# Swapping residues in an antibody against an Amycolatopsis alpha-amylase inhibitor

The target is an alpha-amylase inhibitor from Amycolatopsis, possibly just one domain of it. The site is mostly β-strand, centered on the stretch from Lys86 to Trp97, with Arg58, Tyr60 and Glu62 on a neighboring strand. The binder is an antibody Fv, numbered sequentially along each chain. Its residues are marked heavy or light, and all others are the target's. Every structure and outcome here is a computational prediction, and none comes from an assay.

Target sequence: MTTIWRWTAALAATLGAISLTTAAPAFAAETAKVAPAEAAPSCFSVRQWEDLKITGFRSYAEVKNNCSRAYRVRVIWKLDFDGSCKSVLPGTGFTEWRQGKMPSVDEIRLC

Starting design: VH: EVQLLESGPGLVKPSQTLSLTCTVSGGSISTERRYWSWIRQHPGKGLEWIGYIYPGGTALYNPSLKSRVAMSVDTSKNQFSLTLSSVTAADTAVYYCARLGTINLPLDIWGQGTLVTVSS VL: DIQMTQSPSSLSASVGDRVTIACRASQSINQYLNWYQQKPGKAPKLLIYAADILESGVPSRFSGSGSGTDFTLTISSVRPEDFATYFCQQSDDILLTFGQGTKVDIK

In silico complex, binder last:
């Protein structure tokens, strides 16, 4: 049993993908020392809720890309660490959470 | 309710092309706005993702298979298809088609699977 | 490349036992993990997405937890129908990868 398919994940993203994992983020980083942080397009949507777990309350955010193209985005949280940069295909989304009731989403930011 | 069914030959000779079709019923590929996927499971082993495709021809493939794999959608027949070229015994597996969910990319509906054996 | 490692590879449990299955990612995947159940001769079935959200129709005895690199699937009181192999799958990367599976046998 080999791990070959796991090994090549980063490179394959450039081939059949909606250009969400192409060199665009790398080109942006390579061509600019510091780029201004930009909000995600308004076609991104966020739904928030809380849930009580054994370890206390959690604040959830569901982020959805309702745009026609892929973007790389991160969740900017109030009162907790920001999310990592994530590629999001058109029509798809993801869920994040932070511990407690106080964290909430500030914005969804391009990265 | 949406259901998926794989079809195609169960036996393929080495160096030939494996071709499979997934037929969708109880729903429409053209209206669901989903990604459609192929996954395989080698005998006695785990799951390997092959790729997924959006209607209109946009596809993403597992890099380890990319040079040999192609996927397509035929919305008029409510089907999507997989081809894998230059097969060897290592391509013997149960092949599944599945629908990709929208939040966190789960595979939320699966076909029953079809065994493809690559043998002389 | 995100490698998913499950433990244990197999376990046996009596009806009513609490069963815990671990899944570890080779790098942080935040909360982007899905769990599947596969019974012998059948296709996998989605149980949990986003680490801890139950799919519709999944019994409440199933739960998921974890974030970052370490994740857990728990069956609070195992039943005979829970005899199956369980897989985790990450979706932090759009190139999907699965754990190798954990077989749960009922004593």
């Amino acid at each position: 049993m080999t791990t070959i398919w796991r090994w090549t994940a980063a490179l394959a993203a450039t081939l059949g993908a909606i250009s969400l994992t192409t060199a665009a983020p790398a080109f942006a980083a390579e061509t600019a020392k510091v780029a201004p942080a930009e909000a995600a397009p308004s076609c991104f949507s966020v739904r928030q809720w809380e849930d009580l777990k054994i370890t206390g309350f959690r604040s959830y955010a569901e982020v959805k890309n309702n745009c026609s193209r892929a973007y790389r985005v991160r969740v900017i949280w109030k009162l907790d660490f920001d999310g990592s940069c994530k590629s999001v295909l058109p029509g798809t989304g993801f869920t994040e959470w932070r511990q407690g009731k106080m964290p909430s989403v500030d914005e969804i930011r391009l990265c | 309710e949406v259901q998926l069914l794989e079809s195609g030959p169960g036996l393929v000779k080495p160096s030939q092309t494996l071709s499979l079709t997934c037929t969708v019923s109880g729903g429409s590929i053209s209206t669901e706005r989903r990604y459609w996927s192929w996954i395989r499971q080698h005998p006695g082993k785990g799951l390997e993702w092959i790729g997924y495709i959006y209607p209109g021809g946009t596809a993403l493939y597992n890099p380890s298979l990319k040079s040999r794999v192609a996927m397509s959608v035929d919305t008029s027949k409510n089907q999507f298809s997989l081809t894998l070229s230059s097969v060897t015994a290592a391509d013997t597996a149960v092949y599944y088609c599945a629908r990709l969910g929208t939040i966190n990319l789960p595979l939320d509906i699966w076909g029953q699977g079809t065994l493809v054996t690559v043998s002389s | 490349d995100i490698q998913m490692t499950q433990s244990p590879s197999s376990l046996s449990a009596s009806v009513g036992d609490r069963v815990t299955i671990a899944c570890r990612a080779s790098q942080s995947i935040n909360q982007y993990l899905n769990w599947y159940q596969q019974k012998p001769g059948k296709a996998p079935k989605l149980l949990i997405y986003a680490a801890d959200i139950l799919e519709s129709g999944v019994p409440s005895r199933f739960s998921g937890s974890g974030s970052g690199t370490d994740f857990t699937l728990t069956i609070s009181s195992v039943r005979p129908e829970d005899f199956a192999t369980y897989f985790c799958q990450q979706s932090d990367d759009i190139l999907l990868t699965f754990g190798q599976g954990t077989k749960v046998d009922i004593k």

## Round 1: heavy Tyr35Phe

Heavy Tyr35, in CDR-H1, rests against Leu89 and Thr92 and hydrogen-bonds to the Pro90 backbone. Introducing phenylalanine decreases the predicted affinity. The ring keeps both packing partners, but the hydrogen bond goes and the binder shifts, so the hydroxyl probably helps anchor it.

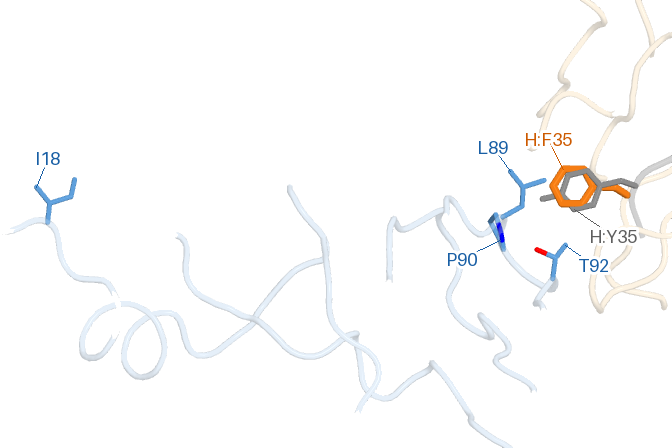
Heavy Tyr35Phe near Leu89, Pro90 and Thr92, with the old side chain gray, the new one orange and target residues blue. Only one of the repeated predictions is pictured each time, with dashes for its possible hydrogen bonds; the text counts only contacts that most of the models share.

## Round 2: heavy Leu105Tyr and light Gln31Pro

Heavy Leu105, in CDR-H3, leans on Thr92, while light Gln31, in CDR-L1, lies against Trp97 and hydrogen-bonds to its backbone. In this binder, the pair sharply reduces predicted binding.

The tyrosine adds hydrogen bonds to Thr92 and the Leu89 backbone. The proline touches Glu96 and Trp97 but loses the hydrogen bond, and the binder moves. Extra bulk or a stiffened loop could be responsible, and we cannot tell which.

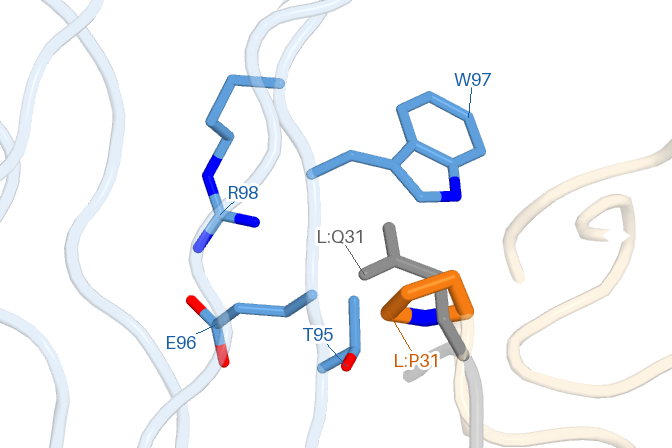
Light Gln31Pro beside Thr95, Glu96 and Trp97.

## Round 3: heavy Leu60Ile

Heavy Leu60, in CDR-H2, has no lasting contact with the target. The binder with isoleucine here roughly matches the running best in predicted affinity, and the swap is not kept. Isoleucine also stays clear, which likely explains the indifference, although the binder resettles and heavy Asn104 gains a hydrogen bond to Thr95.

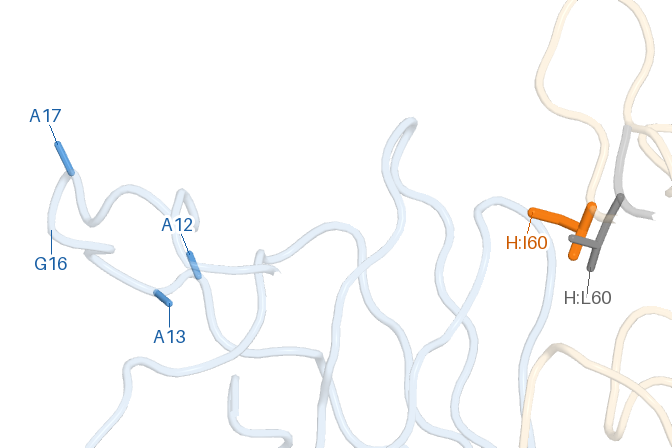
Heavy Leu60Ile with target Ala12, Ala13, Gly16 and Ala17.

## Round 4: heavy Thr102His

Heavy Thr102, in CDR-H3, makes a backbone-to-backbone hydrogen bond with Gly93. Assuming the binder acquires histidine here, the complex is expected to be far less stable. No reliable binding mode emerges. Main chains must come close to pair, and an imidazole may be too bulky to allow it.

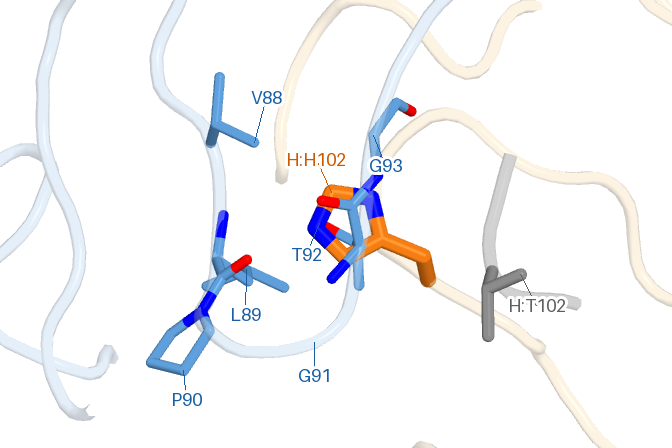
Heavy Thr102His laid onto the earlier pose, beside the stretch from Val88 to Gly93.

## Round 5: heavy Thr102Asp

The same threonine, paired with Gly93, now becomes aspartate. Predicted affinity, with the running best as reference, falls steeply, and again the binder cannot be placed with confidence. Aspartate is small, so bulk cannot be the whole story. Both replacements lack threonine's β-branch, which may favor the extended backbone needed for pairing.

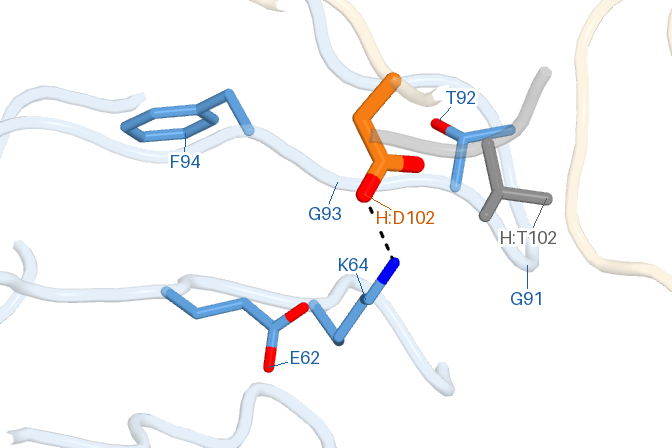
Heavy Thr102Asp with Glu62, Lys64, Thr92 and Gly93.

## Round 6: heavy Ile103Thr

Heavy Ile103, next along CDR-H3, covers Glu62, Gly93 and Phe94. Introducing threonine decreases the computed affinity. It hydrogen-bonds to Glu62 and still meets Phe94, but leaves Gly93 as the binder shifts. The polar bond apparently does not repay the lost nonpolar surface.

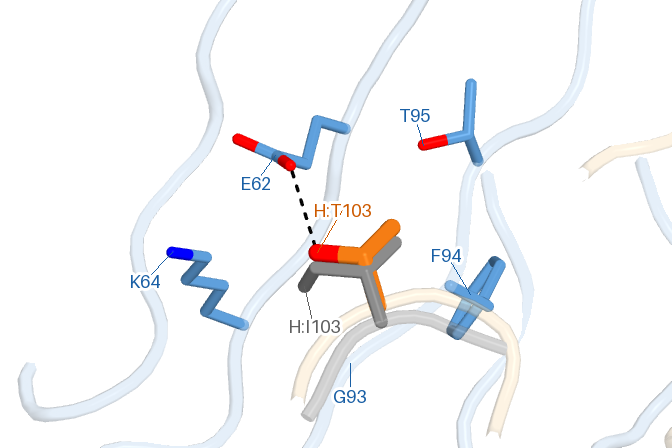
Heavy Ile103Thr among Glu62, Gly93 and Phe94.

## Round 7: heavy Thr58Leu and heavy Leu105Asp

Heavy Thr58, in CDR-H2, stands away from the target, whereas heavy Leu105 touches Thr92. In this binder, the two swaps greatly reduce predicted binding and leave no trustworthy complex. I suspect the charge replacing a nonpolar contact at heavy 105, but neither swap is tested alone.

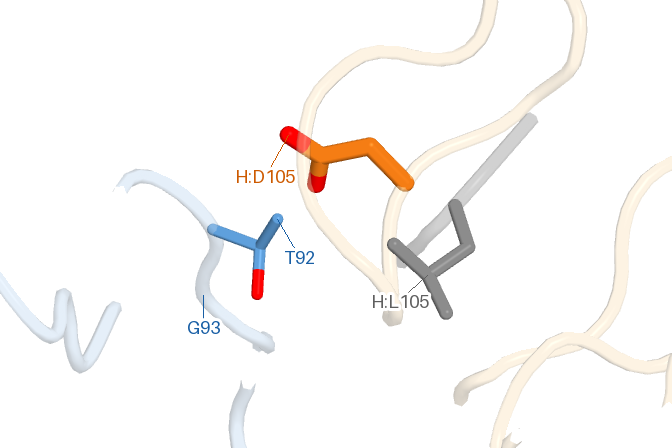
Heavy Leu105Asp laid onto the earlier pose, near Thr92 and Gly93.

## Round 8: light Asp52Glu and light Leu95Ile

Light Asp52, in CDR-L2, forms a salt bridge with Arg58 and both touches and hydrogen-bonds to Tyr60. Light Leu95, in CDR-L3, makes no regular contact. The binder with both swaps is predicted to outbind the running best, and takes its place.

As the binder shifts, glutamate keeps the old partners, reaches Trp97 and hydrogen-bonds through its backbone to Lys53. The isoleucine stays off the target. The longer acid is a tempting explanation, though an indirect effect of light Ile95 remains possible.

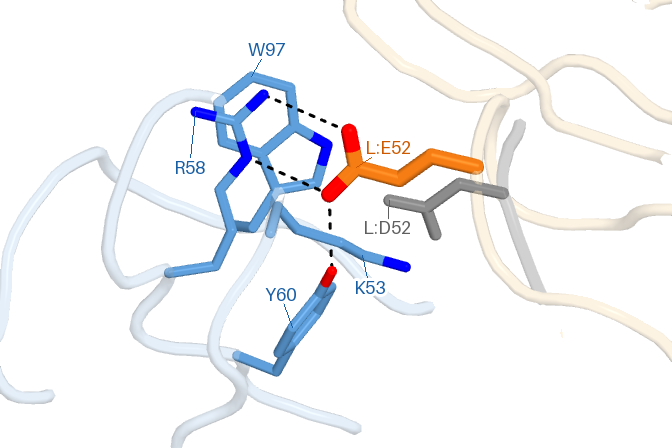
Light Asp52Glu with Lys53, Arg58, Tyr60 and Trp97.

## Round 9: heavy Leu105Ile and light Tyr32Met

Heavy Leu105 meets Thr92, and light Tyr32, in CDR-L1, lies against Lys86 and Phe94 while hydrogen-bonding to Glu96. Assuming the binder acquires both swaps, the modelled complex will be much less stable.

Isoleucine loses hold of Thr92, methionine keeps only Phe94, and the light Ser91 backbone lets go of Lys86. Both positions give up contacts, so either could carry the cost.

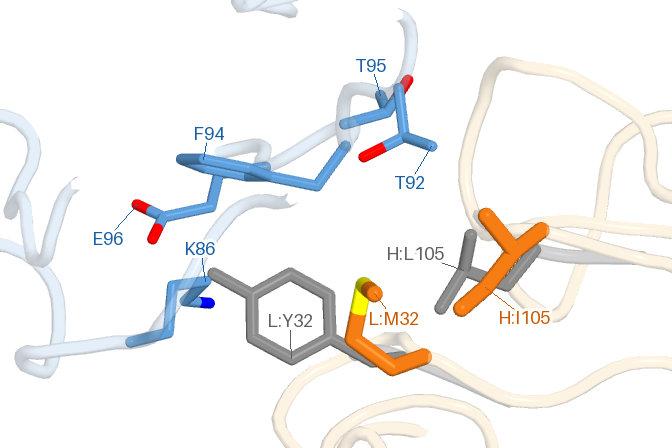
Light Tyr32Met and heavy Leu105Ile with Lys86, Thr92, Phe94 and Glu96.

## Round 10: heavy Leu105Ser

Here the leucine against Thr92 is changed by itself. Predicted affinity drops far below that of the running best. Serine only grazes Gly93 and no longer reaches Thr92. Taken with the paired swaps to tyrosine, aspartate and isoleucine, this suggests a space suited to leucine's particular length and nonpolar shape.

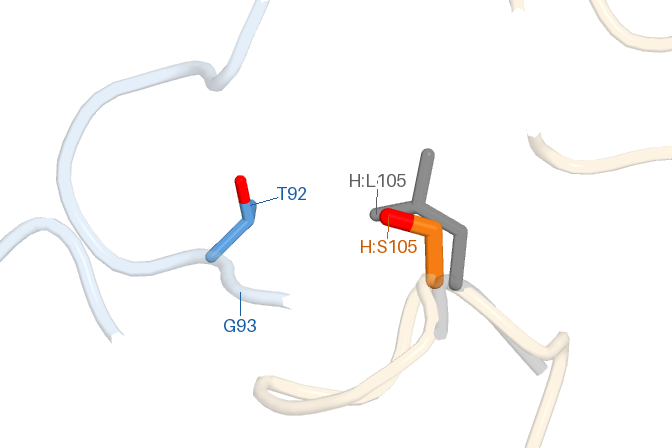
Heavy Leu105Ser near Thr92 and Gly93.

## Round 11: heavy Tyr35Gly and light Tyr32Trp

Heavy Tyr35 holds Leu89, Pro90 and Thr92, and light Tyr32 spans Lys86, Phe94 and Glu96. Introducing both swaps greatly decreases the predicted affinity, and no dependable arrangement is found. Glycine removes a ring along with the hydroxyl examined in round 1, while tryptophan may crowd the target. Their effects cannot be separated.

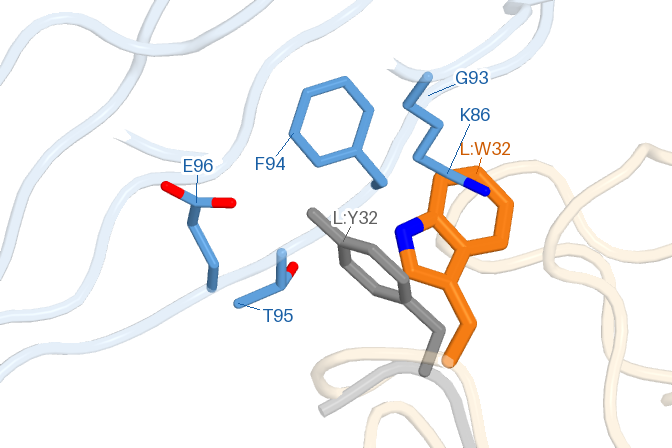
Light Tyr32Trp laid onto the earlier pose, near Lys86, Phe94 and Glu96.

## Round 12: light Tyr32Leu

Light Tyr32, still touching Lys86, Phe94 and Glu96, now changes alone. In this binder, leucine boosts predicted binding and joins the running best.

It contacts only Phe94, and a few neighboring contacts lapse, including light Glu52 with Trp97. In exchange, light Asp92 forms a salt bridge with Lys86 and light Ile94 reaches Ser87. A smaller side chain may let CDR-L3 settle better. Methionine also kept Phe94 in round 9, which casts some suspicion on the accompanying heavy Leu105Ile.

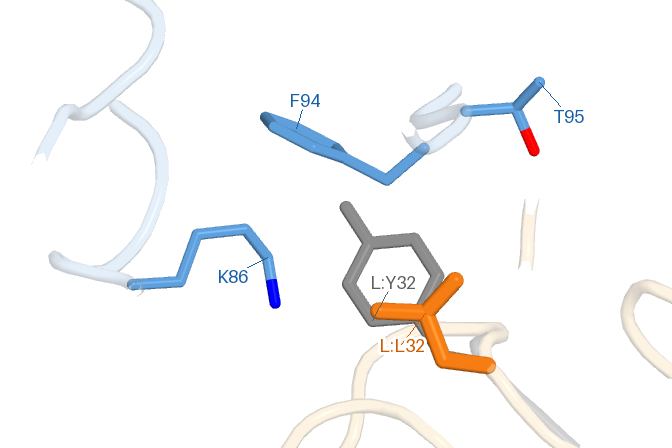
Light Tyr32Leu near Lys86, Phe94 and Thr95, with the old binder laid onto the new pose.

## Round 13: light Asp93Lys

Light Asp93, in CDR-L3, has no persistent partner on the target. The binder with lysine here is predicted to underperform the running best by a wide margin. Lysine finds no partner either, so the contacts do not explain the result. Reversing the charge near Lys86 may be unfavorable, but that is conjecture.

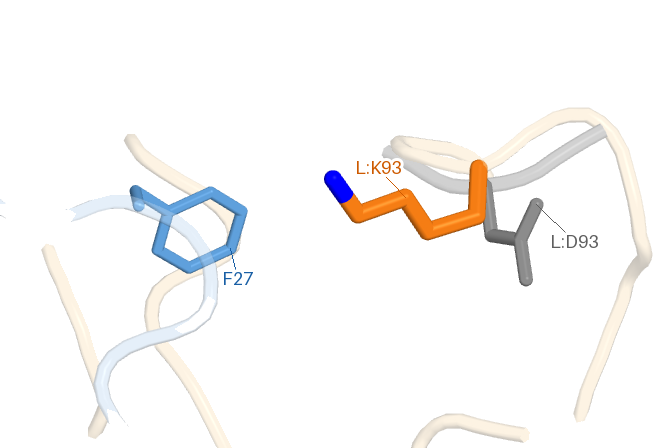
Light Asp93Lys and target Phe27, with the old binder laid onto the new pose.

## Round 14: light Ile94Glu

Light Ile94, in CDR-L3, sits against Ser87 and Leu89. Assuming the binder acquires glutamate here, the complex is expected to be far less stable, with no well-defined placement. A carboxylate against Leu89 would probably shed water without finding a compensating charge.

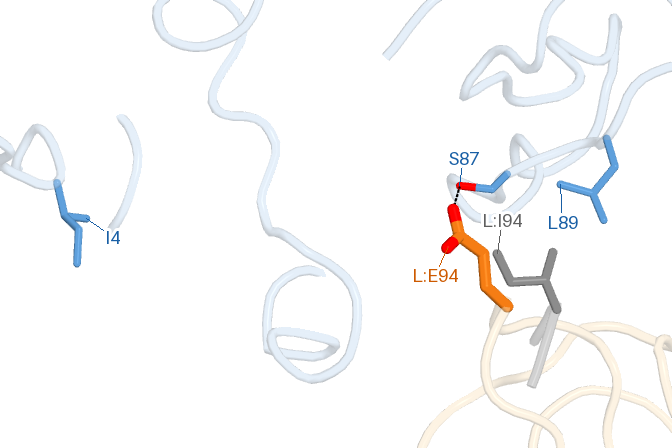
Light Ile94Glu with target Ile4, Ser87 and Leu89.

## Round 15: light Glu52Thr and light Asp92Thr

Light Glu52 pairs with Arg58 and hydrogen-bonds to Tyr60, while light Asp92, in CDR-L3, pairs with Lys86. Computed affinity following the two swaps decreases sharply relative to the running best.

Light Thr52 touches only Trp97, light Thr92 disengages, and light Leu32 comes off Phe94. A new salt bridge from light Asp93 to Arg72 does not rescue the complex. Losing the two original salt bridges is the likely cause, in unknown proportions.

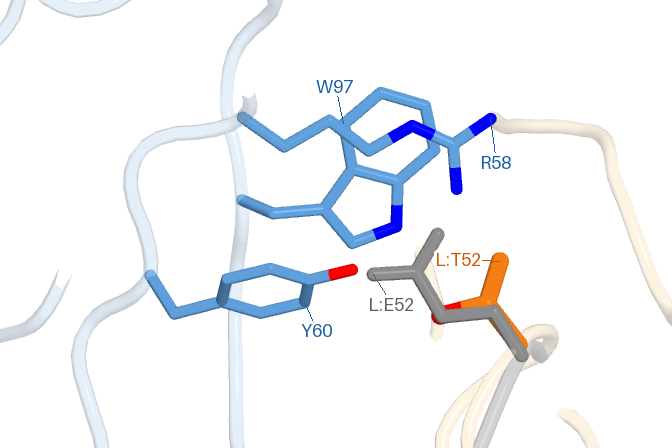
Light Glu52Thr near Arg58, Tyr60 and Trp97, with the old binder laid onto the new pose.

## Round 16: light Gln31Ile

Light Gln31 now lies against Trp97 without its original hydrogen bond. Introducing isoleucine increases the predicted affinity, and the swap is carried forward.

Isoleucine contacts both Thr95 and Trp97. That added nonpolar cover seems to outweigh losing the light Asp92 salt bridge and a hydrogen bond from light Asn30 to Ser84. Proline, tried in a pair in round 2, is also nonpolar but constrains the backbone and did not reach Thr95.

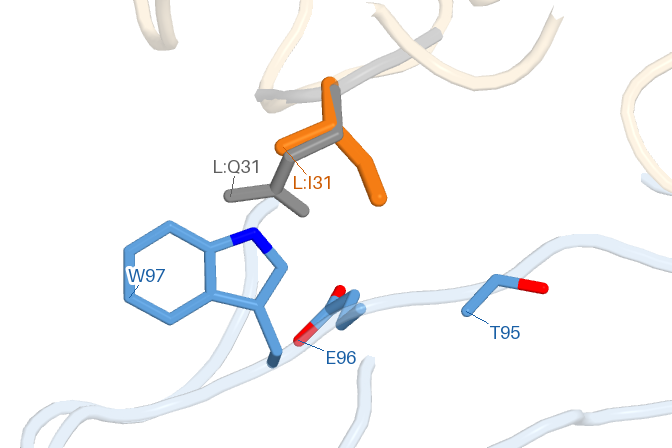
Light Gln31Ile beside Thr95, Glu96 and Trp97.

## Round 17: heavy Tyr35Phe

This swap returns with a remodelled light chain, while heavy Tyr35 still touches Leu89 and Thr92 and bonds to the Pro90 backbone. In this binder, phenylalanine again reduces predicted binding. The packing survives and the hydrogen bond does not, strengthening the case for the hydroxyl.

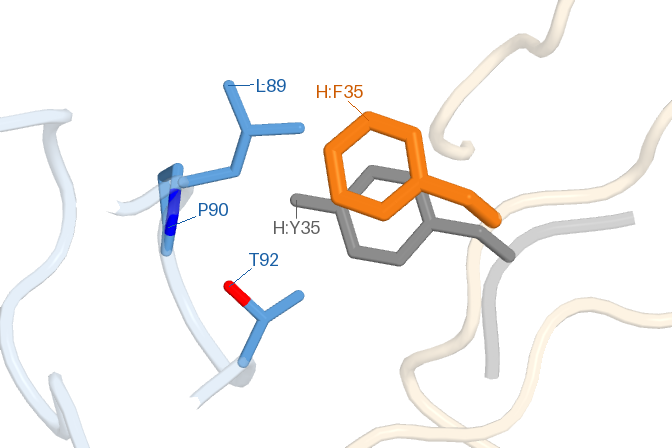
Heavy Tyr35Phe with Leu89, Pro90 and Thr92.

## The best design

The round 16 design is best overall, with a confidently modelled interface and far stronger predicted binding than the start. It carries light Gln31Ile, Tyr32Leu, Asp52Glu and Leu95Ile, and its heavy chain is unchanged.

Final design: VH: EVQLLESGPGLVKPSQTLSLTCTVSGGSISTERRYWSWIRQHPGKGLEWIGYIYPGGTALYNPSLKSRVAMSVDTSKNQFSLTLSSVTAADTAVYYCARLGTINLPLDIWGQGTLVTVSS VL: DIQMTQSPSSLSASVGDRVTIACRASQSINILLNWYQQKPGKAPKLLIYAAEILESGVPSRFSGSGSGTDFTLTISSVRPEDFATYFCQQSDDIILTFGQGTKVDIK

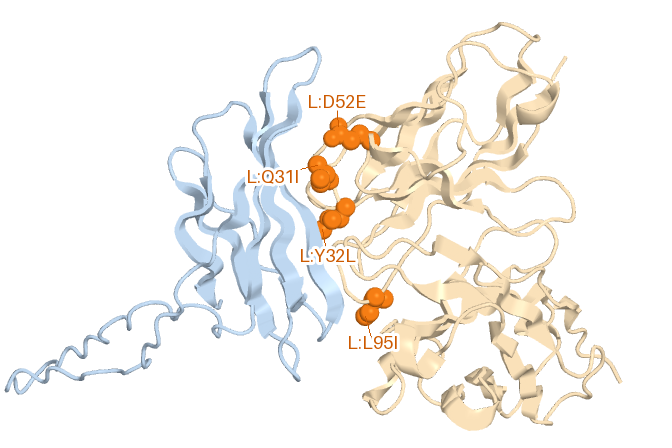
The final complex, with the target pale blue, the binder pale orange and side chains that differ from the start as orange spheres.

## What this target wants

The predictions favor a CDR-H3 whose backbone pairs with Gly93 through heavy Thr102 and Asn104, with heavy Ile103 over Phe94 and heavy Leu105 against Thr92. Around Leu89 they favor nonpolar cover from light Ile94 and heavy Tyr35, whose hydroxyl bonds to the Pro90 backbone. Heavy Tyr52 also contributes a contact there but was never varied.

On the light chain, they favor medium-sized aliphatic side chains at 31 and 32, facing Thr95, Trp97 and Phe94, and an acid at 52 for Arg58 and Tyr60. Light Asp92 seems worth keeping near Lys86, though the final design holds that residue only through a backbone hydrogen bond.

They argue against histidine or aspartate at heavy 102, polar replacements at heavy 103, heavy 105 or light 94, lysine at light 93, and removing the acids at light 52 and 92 together. An extra hydrogen bond is no guarantee of better predicted binding, and here a well-fitted nonpolar side chain is often the better choice.